# Changing a minibinder for a Streptomyces protein

The target is a peptidoglycan binding-like domain-containing protein from Streptomyces.

Target sequence: MNLLPARAAASAALTVSLLLGSAAAASAASAPAEPDLTGLSCGYDNRTPPPPVTLGAKGRTVMEARCLLTFWTGLQATEEEPRDVFGPDAESATRFFQEKRGLPGTGVVDAATWTELRHS

Starting binder, the first baseline: MFRLKIKVKDSQKDYEEVVDEYMPQFILSKEILDGGNEIEYTIDVQGEEFKVILFSDKRILMVSESDGAKGDKLFVDALKEAWRLWKAAQ

All structures and binding effects here are computed, not measured, and may be mistaken.

## Trial 1

What does I6S, in the binder's first strand, do?

Prediction: It scores below the baseline. Binder I6 rests against target L40, and with serine the model cannot place the binder reliably. A small polar side chain probably cannot replace that hydrophobic contact.

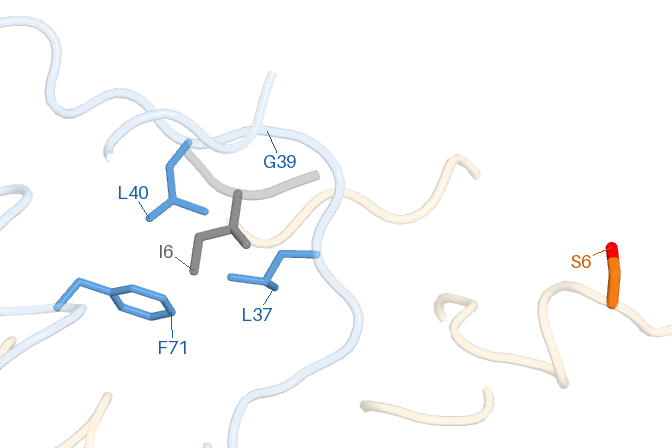
I6S beside target L37, L40 and F71, with the old side chain gray, the new one orange and target residues blue. Here and below, any dashes link polar atoms that lie close in one sampled model; the description keeps to bonds found in a majority of the models.

## Trial 2

How does R3K+I6K+K73M, in the first strand and second helix, fare?

Prediction: It is computed to be unfavorable. In the baseline, binder R3 grazes target S41, C42 and C67, I6 meets target L40, and K73 meets target G74 and Q76. The variant has no dependable placement. Putting a charge against L40 is a plausible cause, though not isolated.

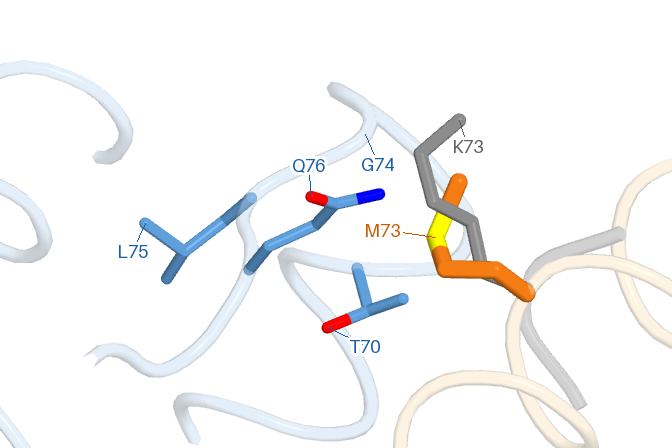
K73M with target T70, G74 and Q76.

## Trial 3

What follows from I6R+K7Q+V8A, all in the first strand?

Prediction: The variant scores below the baseline. Originally, binder I6 and V8 contact target L40 and L37, while K7 forms backbone hydrogen bonds with target T38 and G39. The new arrangement is uncertain, but arginine may suit the leucine surface as poorly as serine seems to.

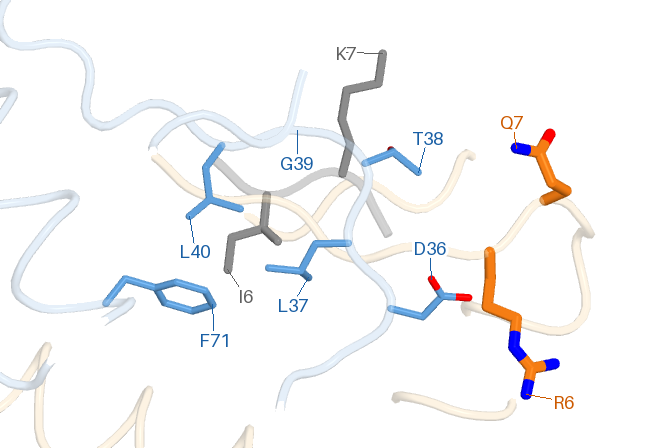
I6R and K7Q near target L37, T38, G39 and L40.

## Trial 4

How does K7R+V8N+R84Y, in the first strand and second helix, compare?

Prediction: It is computed to be unfavorable. Binder K7 and V8 lie along target L37 to G39 in the baseline, and R84 hydrogen-bonds to the backbone of target A33. Either region could be disturbed, but the variant's position is too uncertain to tell.

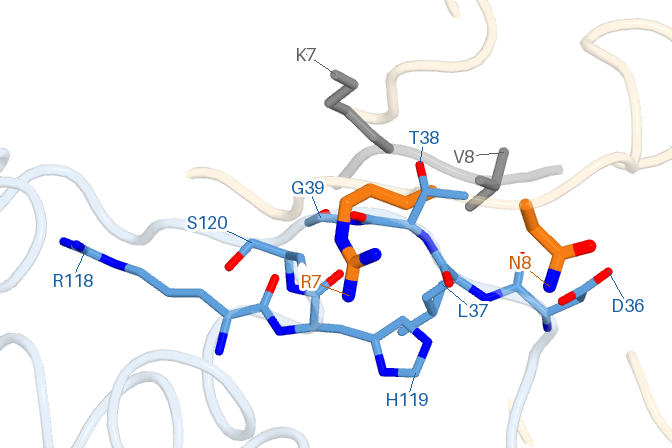
K7R and V8N near target D36, L37, T38 and G39.

## Trial 5

What is the effect of D10H+V76I, in a loop and the second helix?

Prediction: The pair scores below the baseline. Binder D10 sits near the like charge of target D36, and V76 touches target F71. Removing that repulsion and keeping a hydrophobic residue sounds helpful, yet no reliable complex emerges. The contacts do not explain this result.

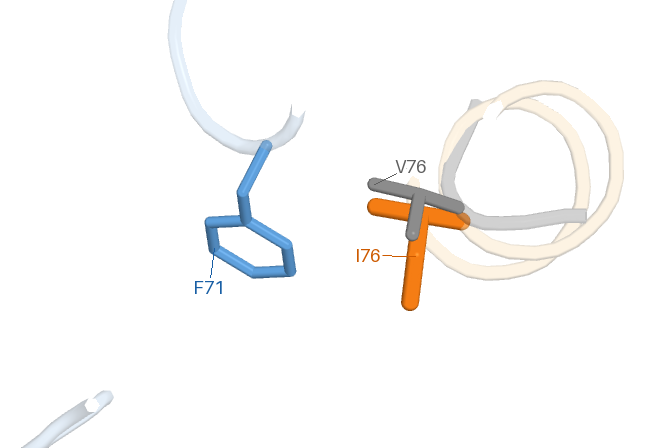
V76I beside target F71.

## Trial 6

Where does R3Q+K5F+W83F, in the first strand and second helix, land?

Prediction: It scores above the baseline and is carried forward. The binder shifts. Its Q3 still grazes target C42 and C67, and F5 keeps the backbone hydrogen bond to target S41. Binder F83 only brushes target E34, whereas tryptophan lay against E34 and P35. These contacts offer no clear reason for the gain, and no single change can be credited.

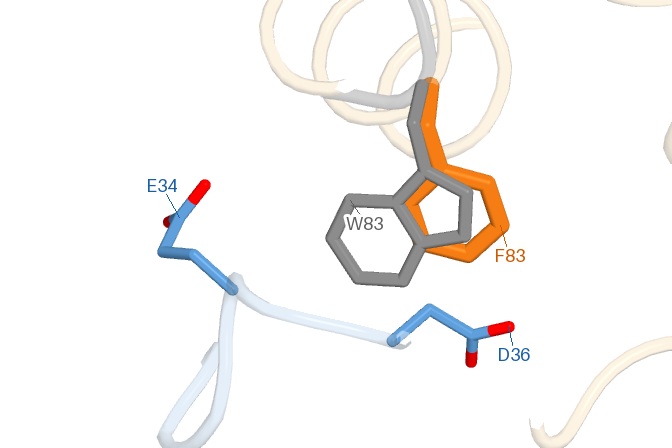
W83F near target E34 and D36.

## Trial 7

What happens with I6Y+V76F, in the first strand and second helix?

Prediction: The pair is computed to be strongly unfavorable. In the baseline, binder I6 contacts target L37 and L40, and V76 contacts target F71. The variant cannot be placed with confidence. Two added rings may crowd this patch, though their effects cannot be separated.

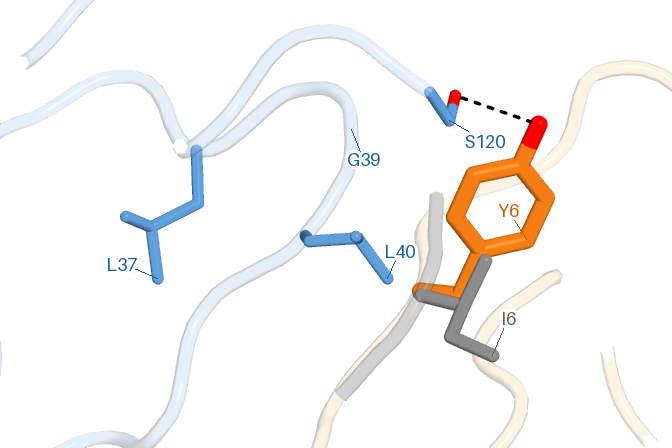
I6Y with target L37, L40 and S120.

## Trial 8

How does M1D+Y15F+A69I, in two loop positions and the first helix, fare?

Prediction: It scores far below the baseline. The binder shifts, and its residue 69 leaves target T70 for A6 and R7. Binder residue 15 loses a light touch on target L37, residue 1 trades one faint contact for another, and K73 leaves target F71. Lost contact around T70 and F71 may outweigh a new hydrogen bond from binder K7 to target T38.

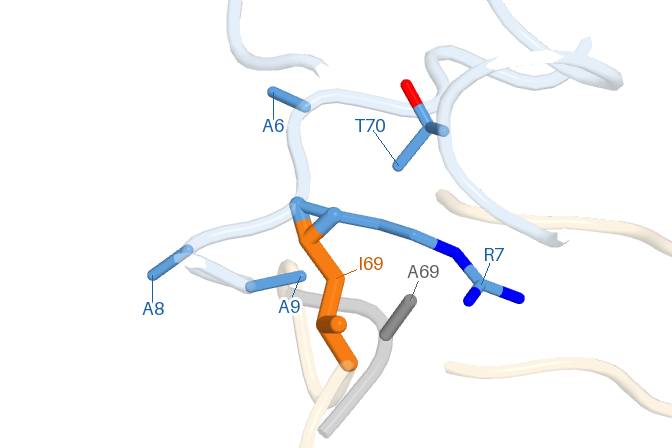
A69I with target A6, R7 and T70.

## Trial 9

What does Q3I+Y22D+F83Y, across the first strand and both helices, do?

Prediction: It is computed to be highly unfavorable. Binder Q3 and F83 only graze the target beforehand, and Y22 has no consistent contact. No trustworthy complex results. Aspartate at 22 might unsettle the binder's own fold, but the interface contacts give no explanation.

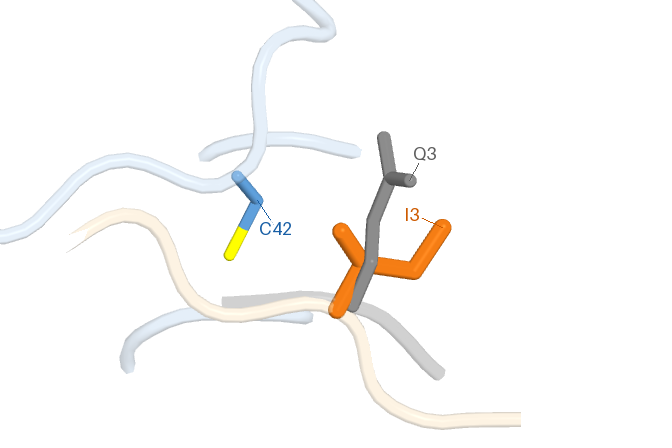
Q3I beside target C42.

## Trial 10

How does K73N+K80R+F83Y, all in the second helix, compare?

Prediction: It scores below the baseline. In a shifted complex, binder R80 forms a salt bridge with target E34, and Y83 rests on target E34 and P35. However, binder positions 73 and 80 give up target F71 and L37, respectively. Those hydrophobic contacts may matter more than the new charge pair.

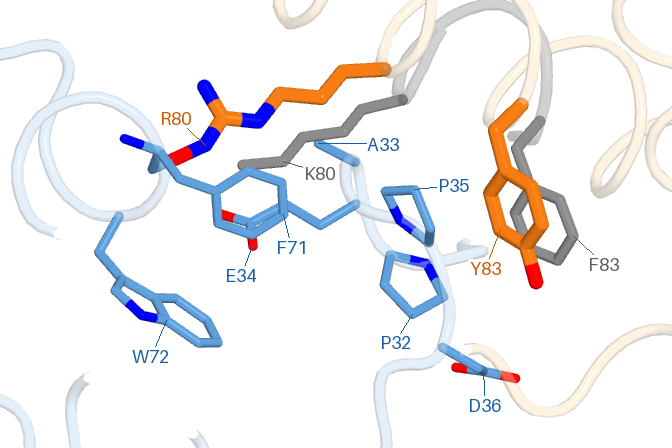
K80R and F83Y near target E34, P35 and F71.

## Trial 11

What follows from L4T+V8D+F83N, in the first strand and second helix?

Prediction: The variant scores far below the baseline, with no reliable placement. Binder L4 and V8 previously met target F71 and L37, while F83 brushed target E34. Threonine may cover F71 poorly, and aspartate may be repelled by target D36, but neither effect is isolated.

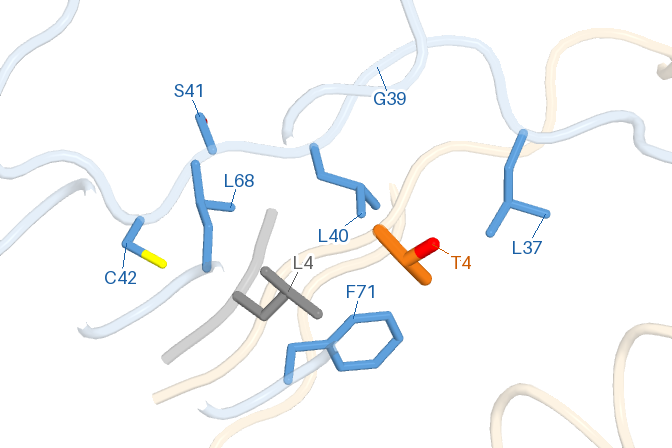
L4T with target L40, S41 and F71.

## Trial 12

What is the effect of F5L+K7L+K9M, in the first strand and the following loop?

Prediction: It is computed to be strongly unfavorable. In the baseline, binder F5 pairs with the target backbone at S41, K7 does so at T38 and G39, and K9 lies against target D36. The variant's position is unresolved. Removing two positive charges near an acidic loop may contribute.

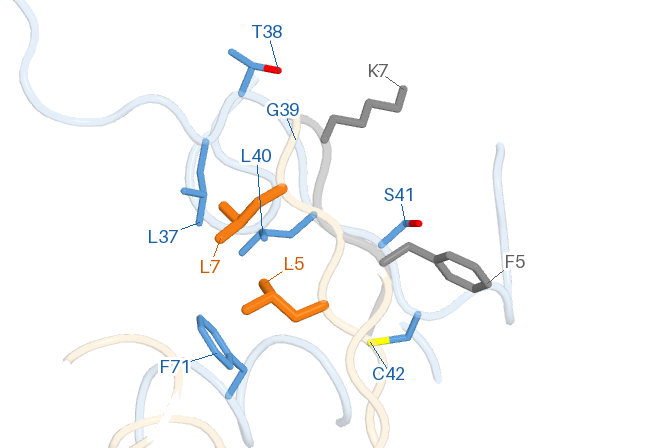
K7L and F5L along target T38, G39, L40 and S41.

## Trial 13

Where does V8L+A69I+F83I, in the first strand, a loop and the second helix, land?

Prediction: It scores far below the baseline. Binder L8 retains contact with target L37, and I83 grazes target D36 instead of E34. Binder positions 69 and 2 both lose target T70, which may cost more than a new salt bridge from binder K87 to target D36 repays.

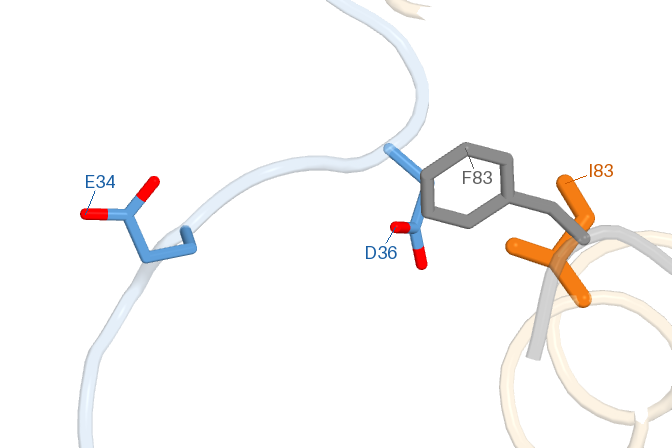
F83I near target E34 and D36.

## Trial 14

What does V8T, at the end of the first strand, do?

Prediction: It scores far above the baseline and is carried forward. Valine rested on target L37, whereas threonine only brushes D36 and L37. Elsewhere, binder L4 gains target S41, D72 gains target F71, and F2 loses target T70. Threonine keeps valine's strand-friendly branched shape, and its hydroxyl may suit a partly exposed site. The contacts alone do not explain so large a gain.

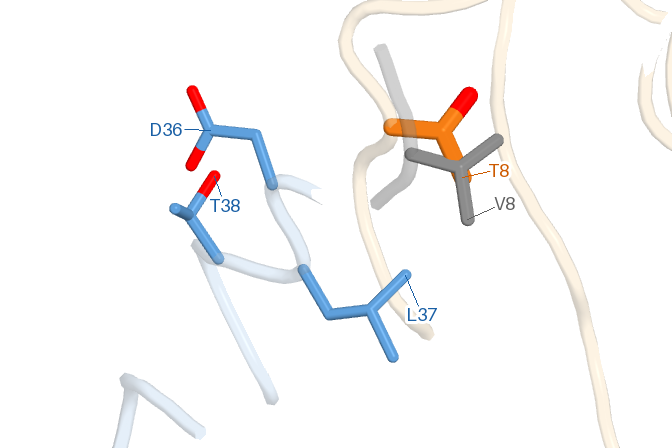
V8T beside target D36, L37 and T38.

## Trial 15

How does K7H+K9R, in the first strand and the following loop, fare?

Prediction: The pair is computed to be unfavorable. Binder H7 adds hydrogen bonds, including to target G39 and S41, while residue 9 moves from target D36 to T38. As the binder shifts, its F2, Q3 and F5 gain contacts, but L4, D72 and K80 lose target S41, F71 and P35, respectively. The extra hydrogen bonds apparently do not offset the losses.

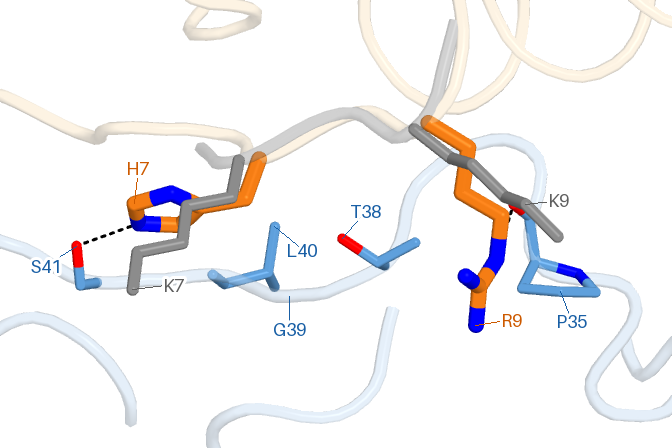
K7H and K9R with target T38, G39 and S41.

## Trial 16

What happens with Q3L+F5I+K87R, in the first strand and second helix?

Prediction: The variant scores far below the baseline. Binder positions 3 and 5 keep their contacts, and residue 87 moves from target A33 to P32. Binder F2 gains target T70, K9 forms a salt bridge with target D36, and L4 loses target S41. These modest differences leave the large drop unexplained.

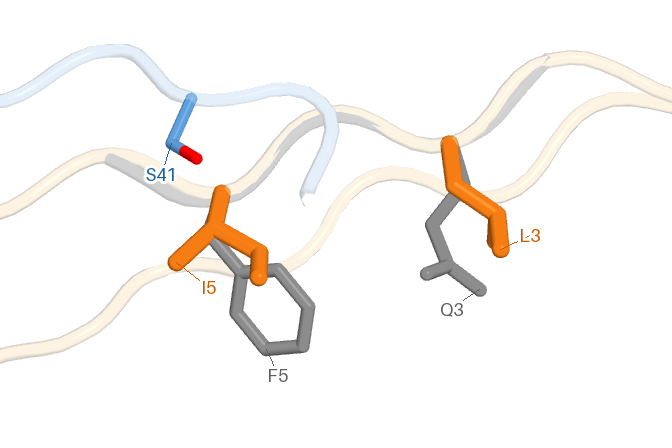
F5I and Q3L near target S41.

## Trial 17

How does D72I+V76Y, in the second helix, compare?

Prediction: It is computed to be favorable and becomes the baseline. Both binder positions keep touching target F71, and Y76 also reaches target L37, W72 and S120. Binder F2, Q3 and F5 gain contacts with target T70, C42 and S41, respectively, while L4 loses S41. Isoleucine probably suits an aromatic neighbor better than aspartate does, and tyrosine covers more surface, but neither change is tested alone.

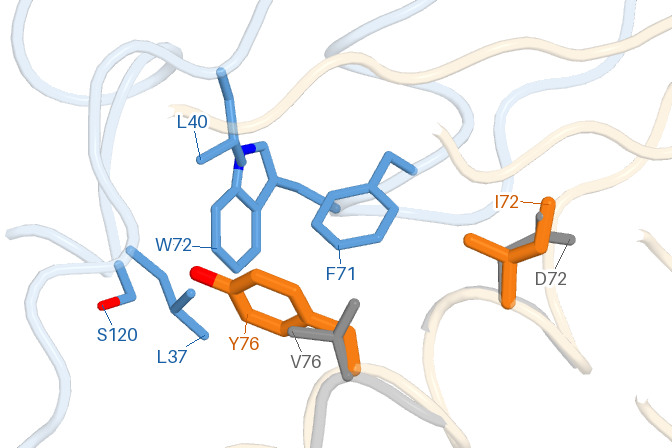
V76Y and D72I with target L37, F71, W72 and S120.

## Trial 18

What is the effect of F5Q, in the first strand?

Prediction: It scores about level with the baseline, which keeps F5. Glutamine loses the ring's contacts with target S41, C42 and G43 but preserves the backbone hydrogen bond to S41, and binder T8 settles against target L37. Backbone pairing may matter more here than the ring.

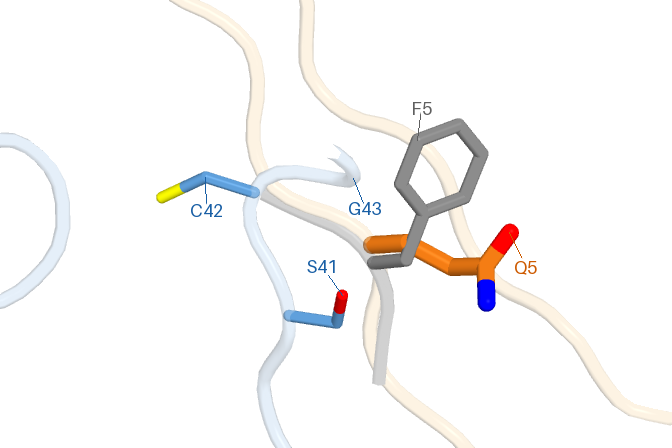
F5Q beside target S41, C42 and G43.

## The best design and what the target favors

The best design carries R3Q+K5F+V8T+D72I+V76Y+W83F. It scores far above the start, and its interface is predicted with confidence.

Final sequence: MFQLFIKTKDSQKDYEEVVDEYMPQFILSKEILDGGNEIEYTIDVQGEEFKVILFSDKRILMVSESDGAKGIKLFYDALKEAFRLWKAAQ

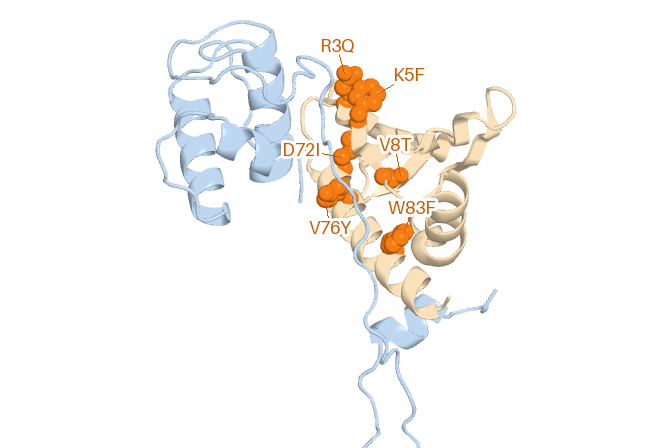
The whole final complex, with the target pale blue, the binder pale orange and side chains that differ from the start as orange spheres.

The predictions favor a binder strand that pairs with the target's loop, through backbone hydrogen bonds from binder positions 5 and 7 to target S41 and T38. Hydrophobic binder residues F2, L4 and I6 together cover target L37, L40, C67 and F71. Binder position 5 accepts phenylalanine or glutamine, position 8 strongly favors threonine over valine, and K9 supplies a positive charge beside target D36.

On the binder's second helix, the predictions favor isoleucine at 72 together with tyrosine at 76, around target F71 and W72. The binder's small A69 and the long side chains of K73 and K80 border this patch, while F83 and K87 rest along target A33 to P35.

The predictions argue against serine at binder position 6. Less certainly, because they come only in combinations, they also disfavor charged or aromatic residues there, isoleucine at 69, removing both lysines at 7 and 9, and trading contact with target T70, F71 or L37 for extra salt bridges or hydrogen bonds.